Biochemist: How does a small protein grip a site made mostly of loops, where greasy side chains lie among charges and exposed backbone? It has to cover the nonpolar surface while giving polar groups partners to replace water. Our target is a DapH/DapD/GlmU-related protein from Bacteroidota, possibly a single domain of it.

The target sequence is: MANSLILAHDHLRSLKLDTHIGSNCLIGVDSIIMPGITIGNHVVVGAGAIVTKNIKSNCIVAGNPAKVIKEGIKLNDKGQLINEII

The starting minibinder, 64 residues long, is: SPEFEDGLYRVTITDEDGEEFEVEMTGDLLRRKAKLPGVKVVLEDGILKMKTDEGVTFEIERIN

The two are predicted to dock like this:
Amino acid sequence: MANSLILAHDHLRSLKLDTHIGSNCLIGVDSIIMPGITIGNHVVVGAGAIVTKNIKSNCIVAGNPAKVIKEGIKLNDKGQLINEII
Amino acid sequence: SPEFEDGLYRVTITDEDGEEFEVEMTGDLLRRKAKLPGVKVVLEDGILKMKTDEGVTFEIERIN
């Protein structure tokens, strides 16, 4: 999350006390996640997004404010979206 | 368009539902946000603000 470290102090600090981000997330560059927000597992936050609400697991959010634009997603340990084929 | 100087700003962010968050941002981040599509920088009632097309407002105050 190098460029997205703007979470707290370019913009906002990233703190376990104020903001929680689950496993297998991809946080886009220049996104801002407000203090006290919880982001679930397997979430993509689009570049430049402003997150003002908690985000459930397994979705992509984007925009200002961030809104869910896709559900049912998963990421691998490398931050890549996984195609689940039956 | 106003330019943000280098330094720190206290920013009160109000979301589309009126929920407020107080954060610190660098002038560099504010300049990048000001360039995004759908973002306007305005001076309202003597208060420097950024507003997004979808209802987020930043009230911006220089700290140093």
């Amino acid at each position: 999350m190098a460029n997205s470290l703007i979470l707290a102090h370019d913009h906002l600090r990233s703190l376990k006390l104020d903001t929680h981000i689950g496993s297998n997330c991809l946080i886009g560059v220049d996104s801002i996640i407000m203090p006290g927000i919880t982001i679930g597992n397997h979430v993509v936050v689009g570049a430049g997004a402003i997150v003002t609400k908690n985000i459930k697991s397994n979705c992509i959010v984007a925009g200002n404010p961030a809104k869910v634009i896709k559900e049912g997603i998963k990421l691998n340990d490398k931050g890549q979206l996984i195609n689940e084929i039956i | 368009s106003p330019e943000f100087e280098d330094g720190l700003y206290r920013v009160t962010i109000t979301d589309e539902d009126g929920e407020e968050f107080e954060v610190e941002m660098t002038g560099d981040l504010l300049r990048r946000k000001a360039k995004l599509p759908g973002v306007k920088v305005v001076l309202e009632d003597g208060i420097l603000k950024m507003k997004t097309d979808e209802g987020v407002t930043f009230e911006i105050e220089r700290i140093n």

Structural biologist: Every structure we discuss, and every gain, loss or neutral effect, is a computational estimate rather than a measurement. Each trial mutates the binder and is compared with the baseline, the best design so far.

Biochemist: The first trial pairs Met25→Val, in strand 2, with Leu29→Lys, in the helix. Both original residues rest on target Ile32, and the methionine also reaches target His11. Would you expect this to destabilise the complex?

Structural biologist: Yes, it is likely much less stable, with no reliable binding arrangement. Shortening one side chain and charging the other may spoil the nonpolar cover over target Ile32. The starting design remains the baseline.

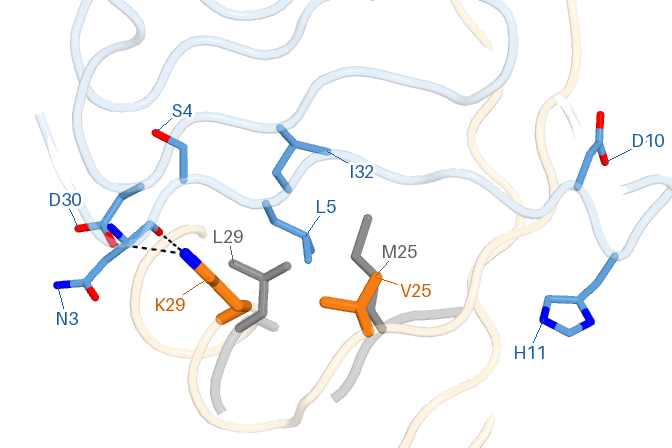
Met25→Val and Leu29→Lys near target His11, Asp30 and Ile32, with old side chains gray, new ones orange and target residues blue. Throughout, dashed lines are the polar contacts of just the one model drawn; a bond that most other predictions lack is treated as absent in the text.

Biochemist: Binder Glu22, in strand 2, grazes target Pro35, while binder Phe58, in strand 5, lies against target Ile50. Would Glu22→Asp with Phe58→Tyr make a stronger or weaker binder?

Structural biologist: Much weaker, by prediction, and its placement is uncertain. Tyrosine's hydroxyl may be costly to bury beside an isoleucine, although the shortened acid could also contribute.

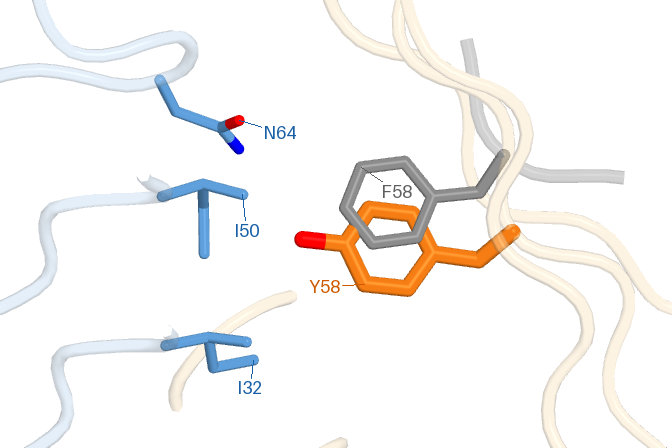
Phe58→Tyr beside target Ile32, Ile50 and Asn64.

Biochemist: Glu16, in a binder loop, leans on target Pro65, and Glu24, in binder strand 2, just brushes target His11. If we make Glu16→Gly and Glu24→Phe, do we lose affinity?

Structural biologist: Yes, predicted affinity falls, and no dependable structure emerges. Glycine removes a contacting side chain and may loosen the loop, but I can't separate that from the added aromatic ring.

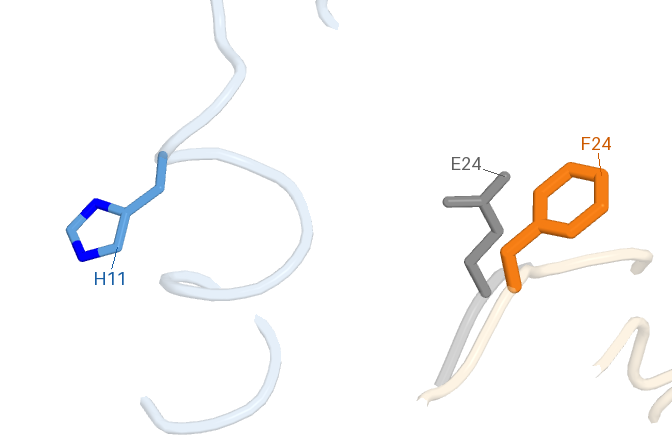
Glu24→Phe beside target His11.

Biochemist: Tell me how Glu16→Asp alone, shortening that same acid on target Pro65, alters the interaction.

Structural biologist: The predicted interaction is enhanced, and this becomes the baseline. Binder Asp16 keeps the proline contact and adds a salt bridge to target Lys67, so the shorter side chain probably positions its charge better. Elsewhere, binder Asp15 gains a hydrogen bond to target Thr52, binder Glu19 pairs with target Lys53, and binder Glu54 bonds to the backbone of target Asn64. Binder Phe21 and Met25 lose contact with target Pro35 and His11, respectively.

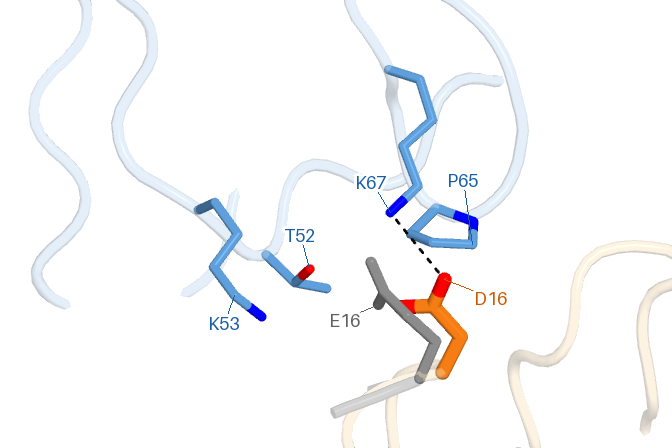
Glu16→Asp with target Thr52, Lys53, Pro65 and Lys67.

Biochemist: So the binder's loop residue Glu54 now hydrogen-bonds to the backbone of target Asn64. Is binding lost with Glu54→Lys?

Structural biologist: Yes, predicted binding declines. The lysine only skims target Asn64 and Pro65. It cannot accept a hydrogen bond as a carboxylate does, which may explain the loss.

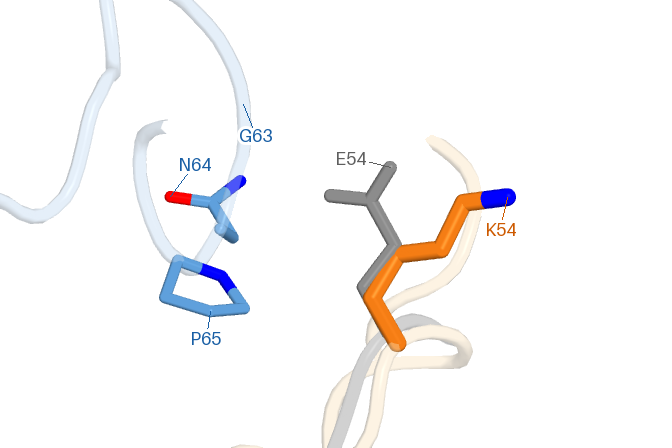
Glu54→Lys near target Gly63, Asn64 and Pro65.

Biochemist: Binder Arg10, in strand 1, has no lasting target contact, while Arg32, in the binder's helix, lies against target Asp30. Would Arg10→Val with Arg32→Met destabilise the complex?

Structural biologist: Yes, probably severely, and the binder has no clear docking position. Removing a positive charge beside the target's acid is a plausible cause, though the strand mutation might disturb the binder itself.

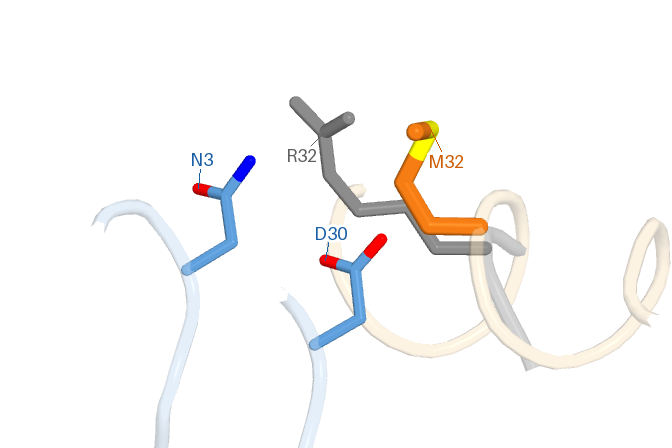
Arg32→Met near target Asn3 and Asp30.

Biochemist: Binder Asp15, in strand 1, touches and hydrogen-bonds to target Thr52. Both it and binder Glu19, in strand 2, form salt bridges with target Lys53. Is the binder stronger or weaker with Asp15→Glu and Glu19→Arg?

Structural biologist: It is predicted to be far weaker, with no trustworthy contacts to inspect. Arginine may repel the target lysine, and the longer acid may overshoot its partners.

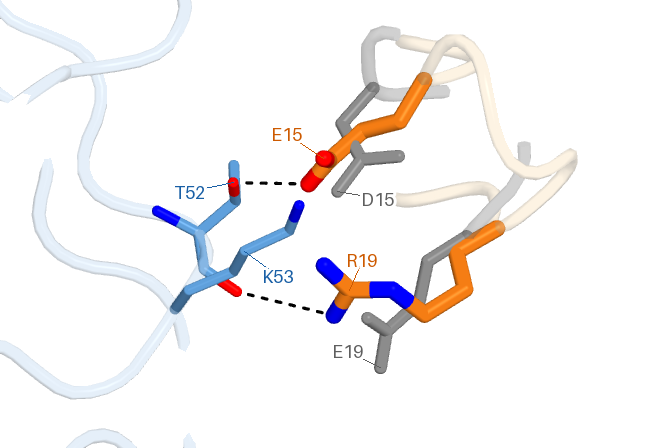
Asp15→Glu and Glu19→Arg beside target Thr52 and Lys53.

Biochemist: The binder's own Thr52, in strand 4, rests on target Asn64 and hydrogen-bonds to its backbone. Binder Glu24 now grazes target Leu5 and Leu7. Do Glu24→Gln and Thr52→Ser cost affinity?

Structural biologist: No, computed affinity is about the same, and the baseline stays. Serine retains a hydroxyl and the backbone bond, which may be what matters here, although the packing goes. The glutamine scarcely reaches target Leu5. Binder Glu19 loses its salt bridge, and binder Val23 leaves target Pro35.

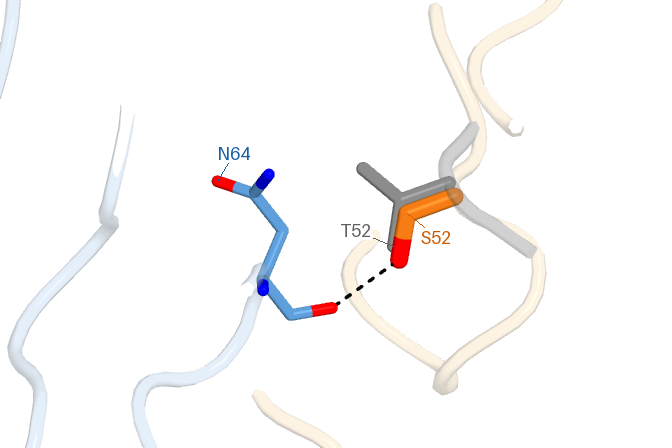
Binder Thr52→Ser beside target Asn64.

Biochemist: Now combine binder Thr52→Ser with Val56→Leu. That valine, in strand 5, sits against target Asn64 and Pro65. How does the interaction change?

Structural biologist: The modelled interaction is enhanced, and both mutations enter the baseline. The serine again holds its backbone bond, while the leucine keeps valine's partners and extends to target Ile50. That extra nonpolar reach is the likelier cause, although leucine isn't tested alone. Binder Asp15 takes over the target Pro65 contact from binder Asp16, and binder Asp17 and Lys33 settle against target Lys53 and Ile50, respectively.

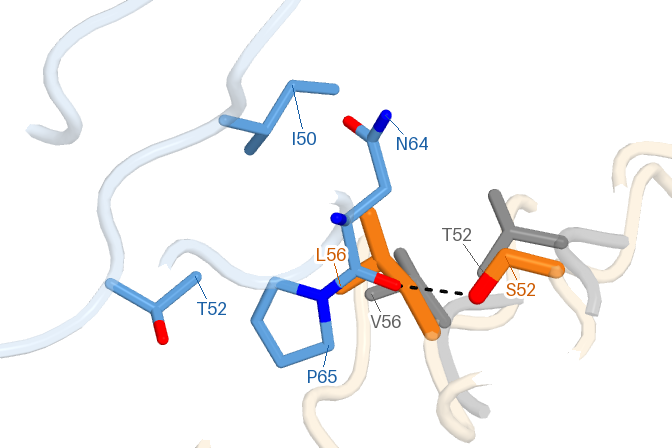
Binder Val56→Leu and Thr52→Ser with target Ile50, Asn64 and Pro65.

Biochemist: Binder Glu22 now contacts target Leu12, and binder Phe58 still meets target Ile50. Is binding lost with Glu22→Asp and Phe58→His?

Structural biologist: Yes, predicted binding declines sharply, leaving no convincing complex. A smaller, more polar ring may suit the isoleucine poorly. However, both replacements of this phenylalanine come with Glu22→Asp, so the cause stays ambiguous.

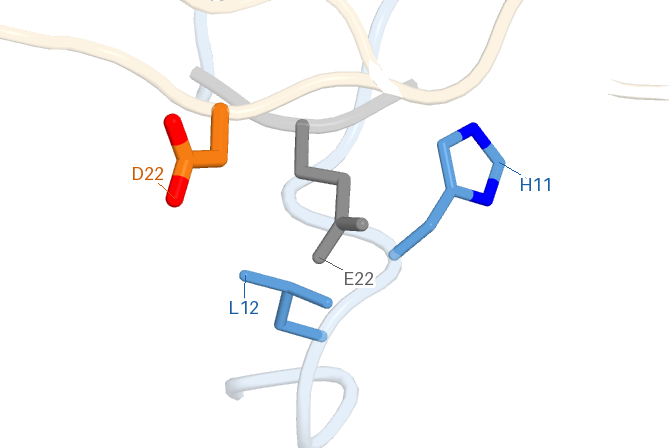
Glu22→Asp near target His11 and Leu12.

Biochemist: Would you expect Leu29→Phe, enlarging the helix residue that covers target Ile32, to destabilise the complex?

Structural biologist: No, stability likely stays about the same. The ring keeps that contact and also reaches target Asp30, but an aromatic against an acid may add little. The baseline keeps leucine.

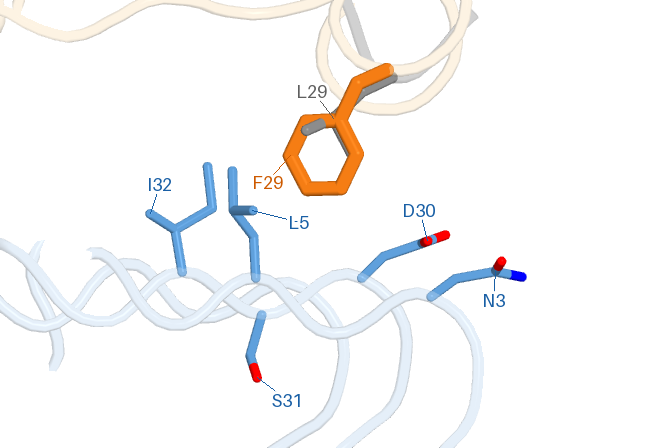
Leu29→Phe beside target Asp30, Ser31 and Ile32.

Biochemist: Lys33, in the binder's helix, hydrogen-bonds to the backbone of target Asp30 and Gly48 and lies across target Ile32 and Ile50. Binder Gly55, in strand 5, hardly meets target Asn64 and Pro65. Would Lys33→Ser with Gly55→Ala bind more strongly or more weakly?

Structural biologist: Far more weakly, the prediction says, with no settled binding geometry. Serine is probably too short to reach those backbone groups, and alanine might strain a conformation that glycine allows.

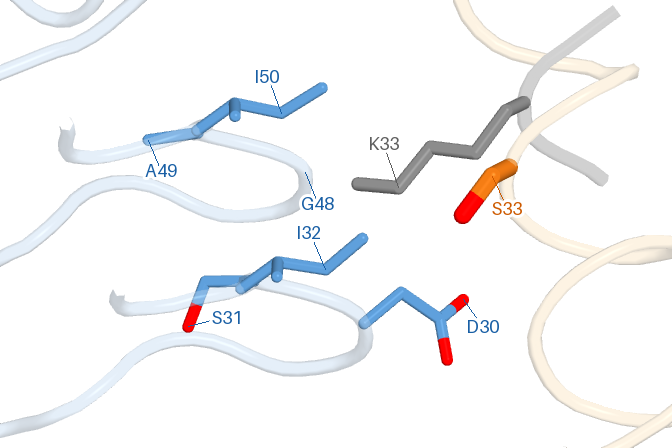
Lys33→Ser with target Asp30, Ile32, Gly48 and Ile50.

Biochemist: Binder Phe21, in strand 2, covers target Met34 and Thr52, and binder Glu54 bonds to the backbone of target Asn64. If we make Phe21→Trp and Glu54→Leu, do we lose affinity?

Structural biologist: No, we are predicted to gain it, and both are carried forward. Tryptophan meets the same partners with a broader ring, while leucine trades the hydrogen bond for packing against target Gly63 and Asn64. Either could help by burying more surface. The earlier lysine at binder position 54 gives up the bond with almost no packing in return, which may be the difference. Meanwhile, binder Leu29 moves from target Ile32 to Asp30, and binder Asp17 and Val23 lose their packing with target Lys53 and Pro35.

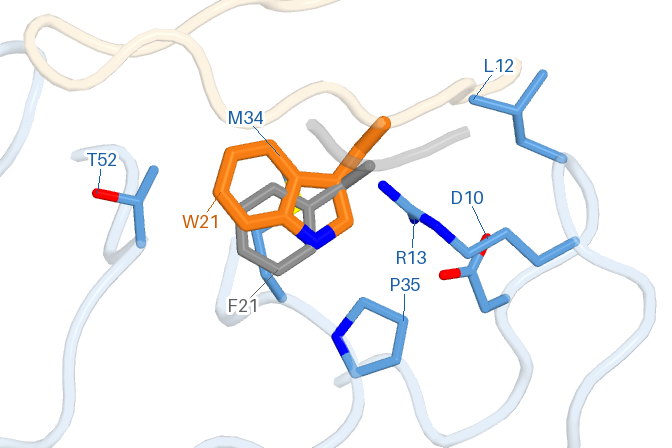
Phe21→Trp near target Met34, Pro35 and Thr52.

Biochemist: Beside that tryptophan on target Met34 and Thr52 is binder Glu20, which has no consistent target partner. What do Glu20→Leu and Trp21→Ile do to the interaction?

Structural biologist: The computed interaction is greatly diminished, and the binder can't be placed with confidence. Isoleucine probably cannot cover what an aromatic ring does, although losing the neighbouring charge may matter too.

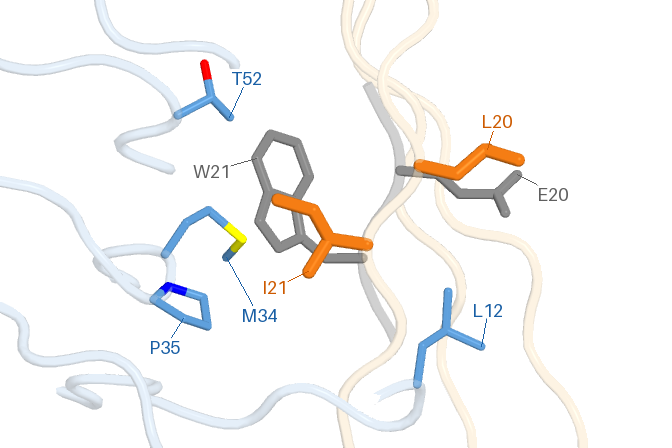
Trp21→Ile and Glu20→Leu near target Leu12, Met34, Pro35 and Thr52.

Biochemist: Binder Asp15 still engages target Thr52 and Lys53, while binder Lys33 touches target Ile32 and bridges the backbone of target Asp30 and Gly48. Is binding lost with Asp15→Asn and Lys33→Arg?

Structural biologist: Yes, it is expected to decline. Arginine keeps the backbone bonds, rests on target Ile50 and hydrogen-bonds to target Asn64, but asparagine only grazes the acid's former partners. Binder Asp16 also loses its salt bridge, though binder Glu19 gains one to target Lys53. Neutralising the aspartate looks the likelier cause, but it isn't isolated.

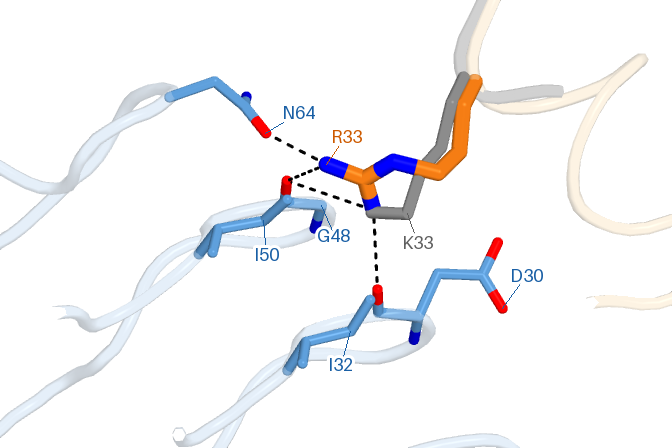
Lys33→Arg with target Asp30, Gly48, Ile50 and Asn64.

Biochemist: Take that bridging lysine again, along with Leu36, a binder loop residue resting on target Gly48. Would Lys33→Met with Leu36→Arg destabilise the complex?

Structural biologist: Yes, it is likely destabilised a great deal. Methionine keeps only the target Ile32 contact. The new arginine stays against target Gly48 and takes over the backbone bonds, yet that doesn't rescue the design. Perhaps bonds donated from a loop have poorer geometry or cost more flexibility; the contacts alone don't settle it.

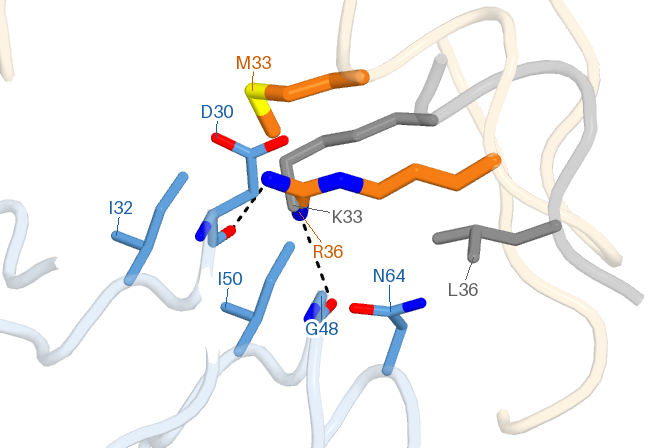
Lys33→Met and Leu36→Arg near target Asp30, Ile32 and Gly48.

Biochemist: Binder Glu22 now lacks a persistent target contact, and binder Leu56 nestles among target Ile50, Asn64 and Pro65. With Glu22→Phe and Leu56→Tyr, would you call the binder stronger or weaker?

Structural biologist: Much weaker, as modelled, and it shifts on the target. The phenylalanine finds no steady partner, while the tyrosine touches and hydrogen-bonds to target Asp30. Binder residues 14 to 16 move onto target Asn64, and binder Ile13 and Asp15 let go of target Met34 and Thr52. Tyrosine may be too bulky for leucine's place, forcing new contacts at the expense of established ones.

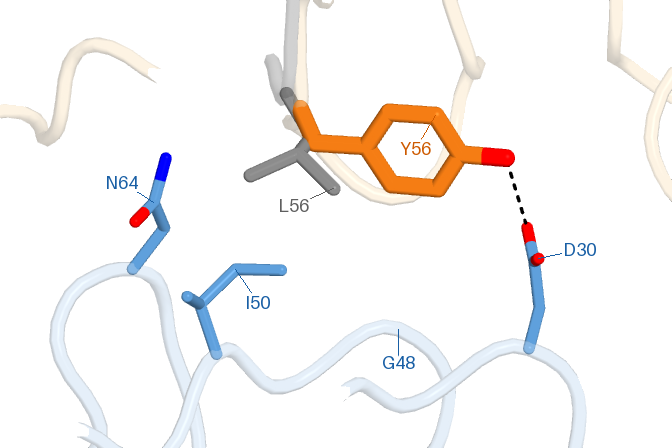
Leu56→Tyr with target Asp30, Gly48, Ile50 and Asn64, the old binder laid onto the new pose.

Biochemist: If we make Lys33→Ser alone, replacing the residue that links target Asp30, Ile32 and Gly48, do we lose affinity?

Structural biologist: Yes, predicted affinity falls steeply. Serine makes neither backbone bond and hardly reaches target Ile32, and binder Leu29 leaves target Asp30. New contacts from binder Glu22 and Val23 to target His11 and Pro35 don't compensate. This mutation is therefore enough for a large loss without Gly55→Ala, probably through lack of reach and charge.

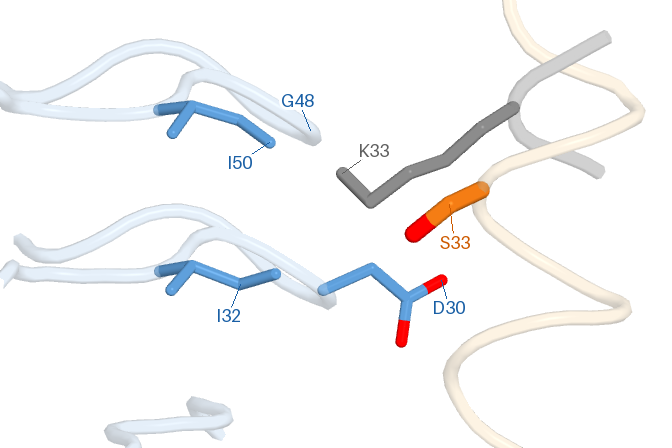
Lys33→Ser beside target Asp30, Ile32, Gly48 and Ile50.

Biochemist: And how does Lys33→Gln, starting from those same contacts, alter the interaction?

Structural biologist: The predicted interaction is diminished, though less than with serine. Glutamine keeps the target Ile32 contact and the bond to target Asp30's backbone, but misses target Gly48. Binder Trp21 gains target Pro35, while binder Leu54 loses target Gly63. A neutral donor of intermediate length seems to do only part of lysine's job.

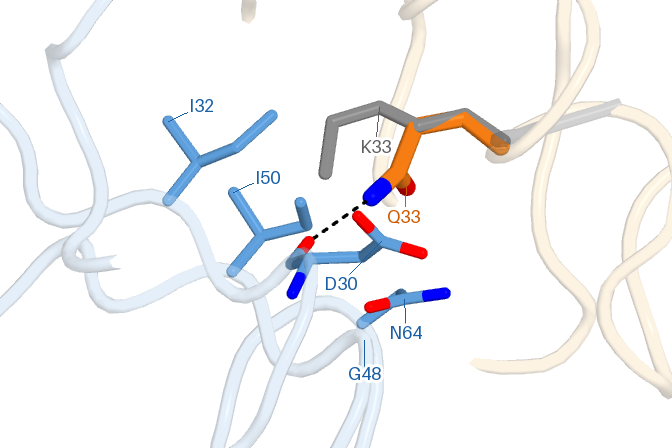
Lys33→Gln with target Asp30, Ile32 and Gly48, the old binder laid onto the new pose.

Biochemist: Which design comes out best overall?

Structural biologist: The baseline carrying Glu16→Asp, Phe21→Trp, Thr52→Ser, Glu54→Leu and Val56→Leu. It is predicted to bind far better than the start, with a confidently modelled interface.

Its sequence is: SPEFEDGLYRVTITDDDGEEWEVEMTGDLLRRKAKLPGVKVVLEDGILKMKSDLGLTFEIERIN

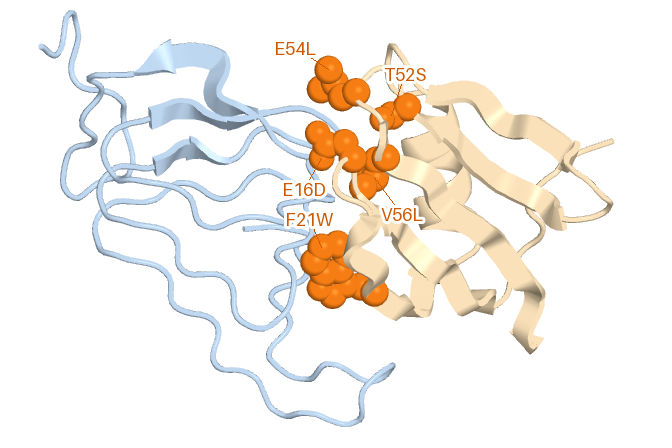
The whole final complex, with the target pale blue, the binder pale orange and side chains that differ from the start as orange spheres.

Biochemist: So what does this target want from a binder?

Structural biologist: The predictions favor a long, positive hydrogen-bond donor at binder position 33, reaching the backbone of target Asp30 and Gly48. Lysine there has the clearest support from single mutations, and binder Arg32 complements it by pairing with target Asp30. They also favor short acids at binder positions 15 to 17, facing target Lys53 and Lys67.

Around these polar anchors, they favor fitted nonpolar cover. That means binder Ile13, Val23 and an aromatic at 21 over target Met34, binder Met25 on target Ile32, and binder Leu56 and Phe58 on target Ile50. A small hydroxyl residue at binder position 52 and leucine at 54 suit the loop around target Asn64.

They argue against shortening or neutralising binder Lys33, and against lysine at binder position 54. Less certainly, because those mutations come in pairs, they disfavor positive charge facing target Lys53 or Ile32, loss of the ring at binder position 21, and polar rings at binder positions 56 and 58.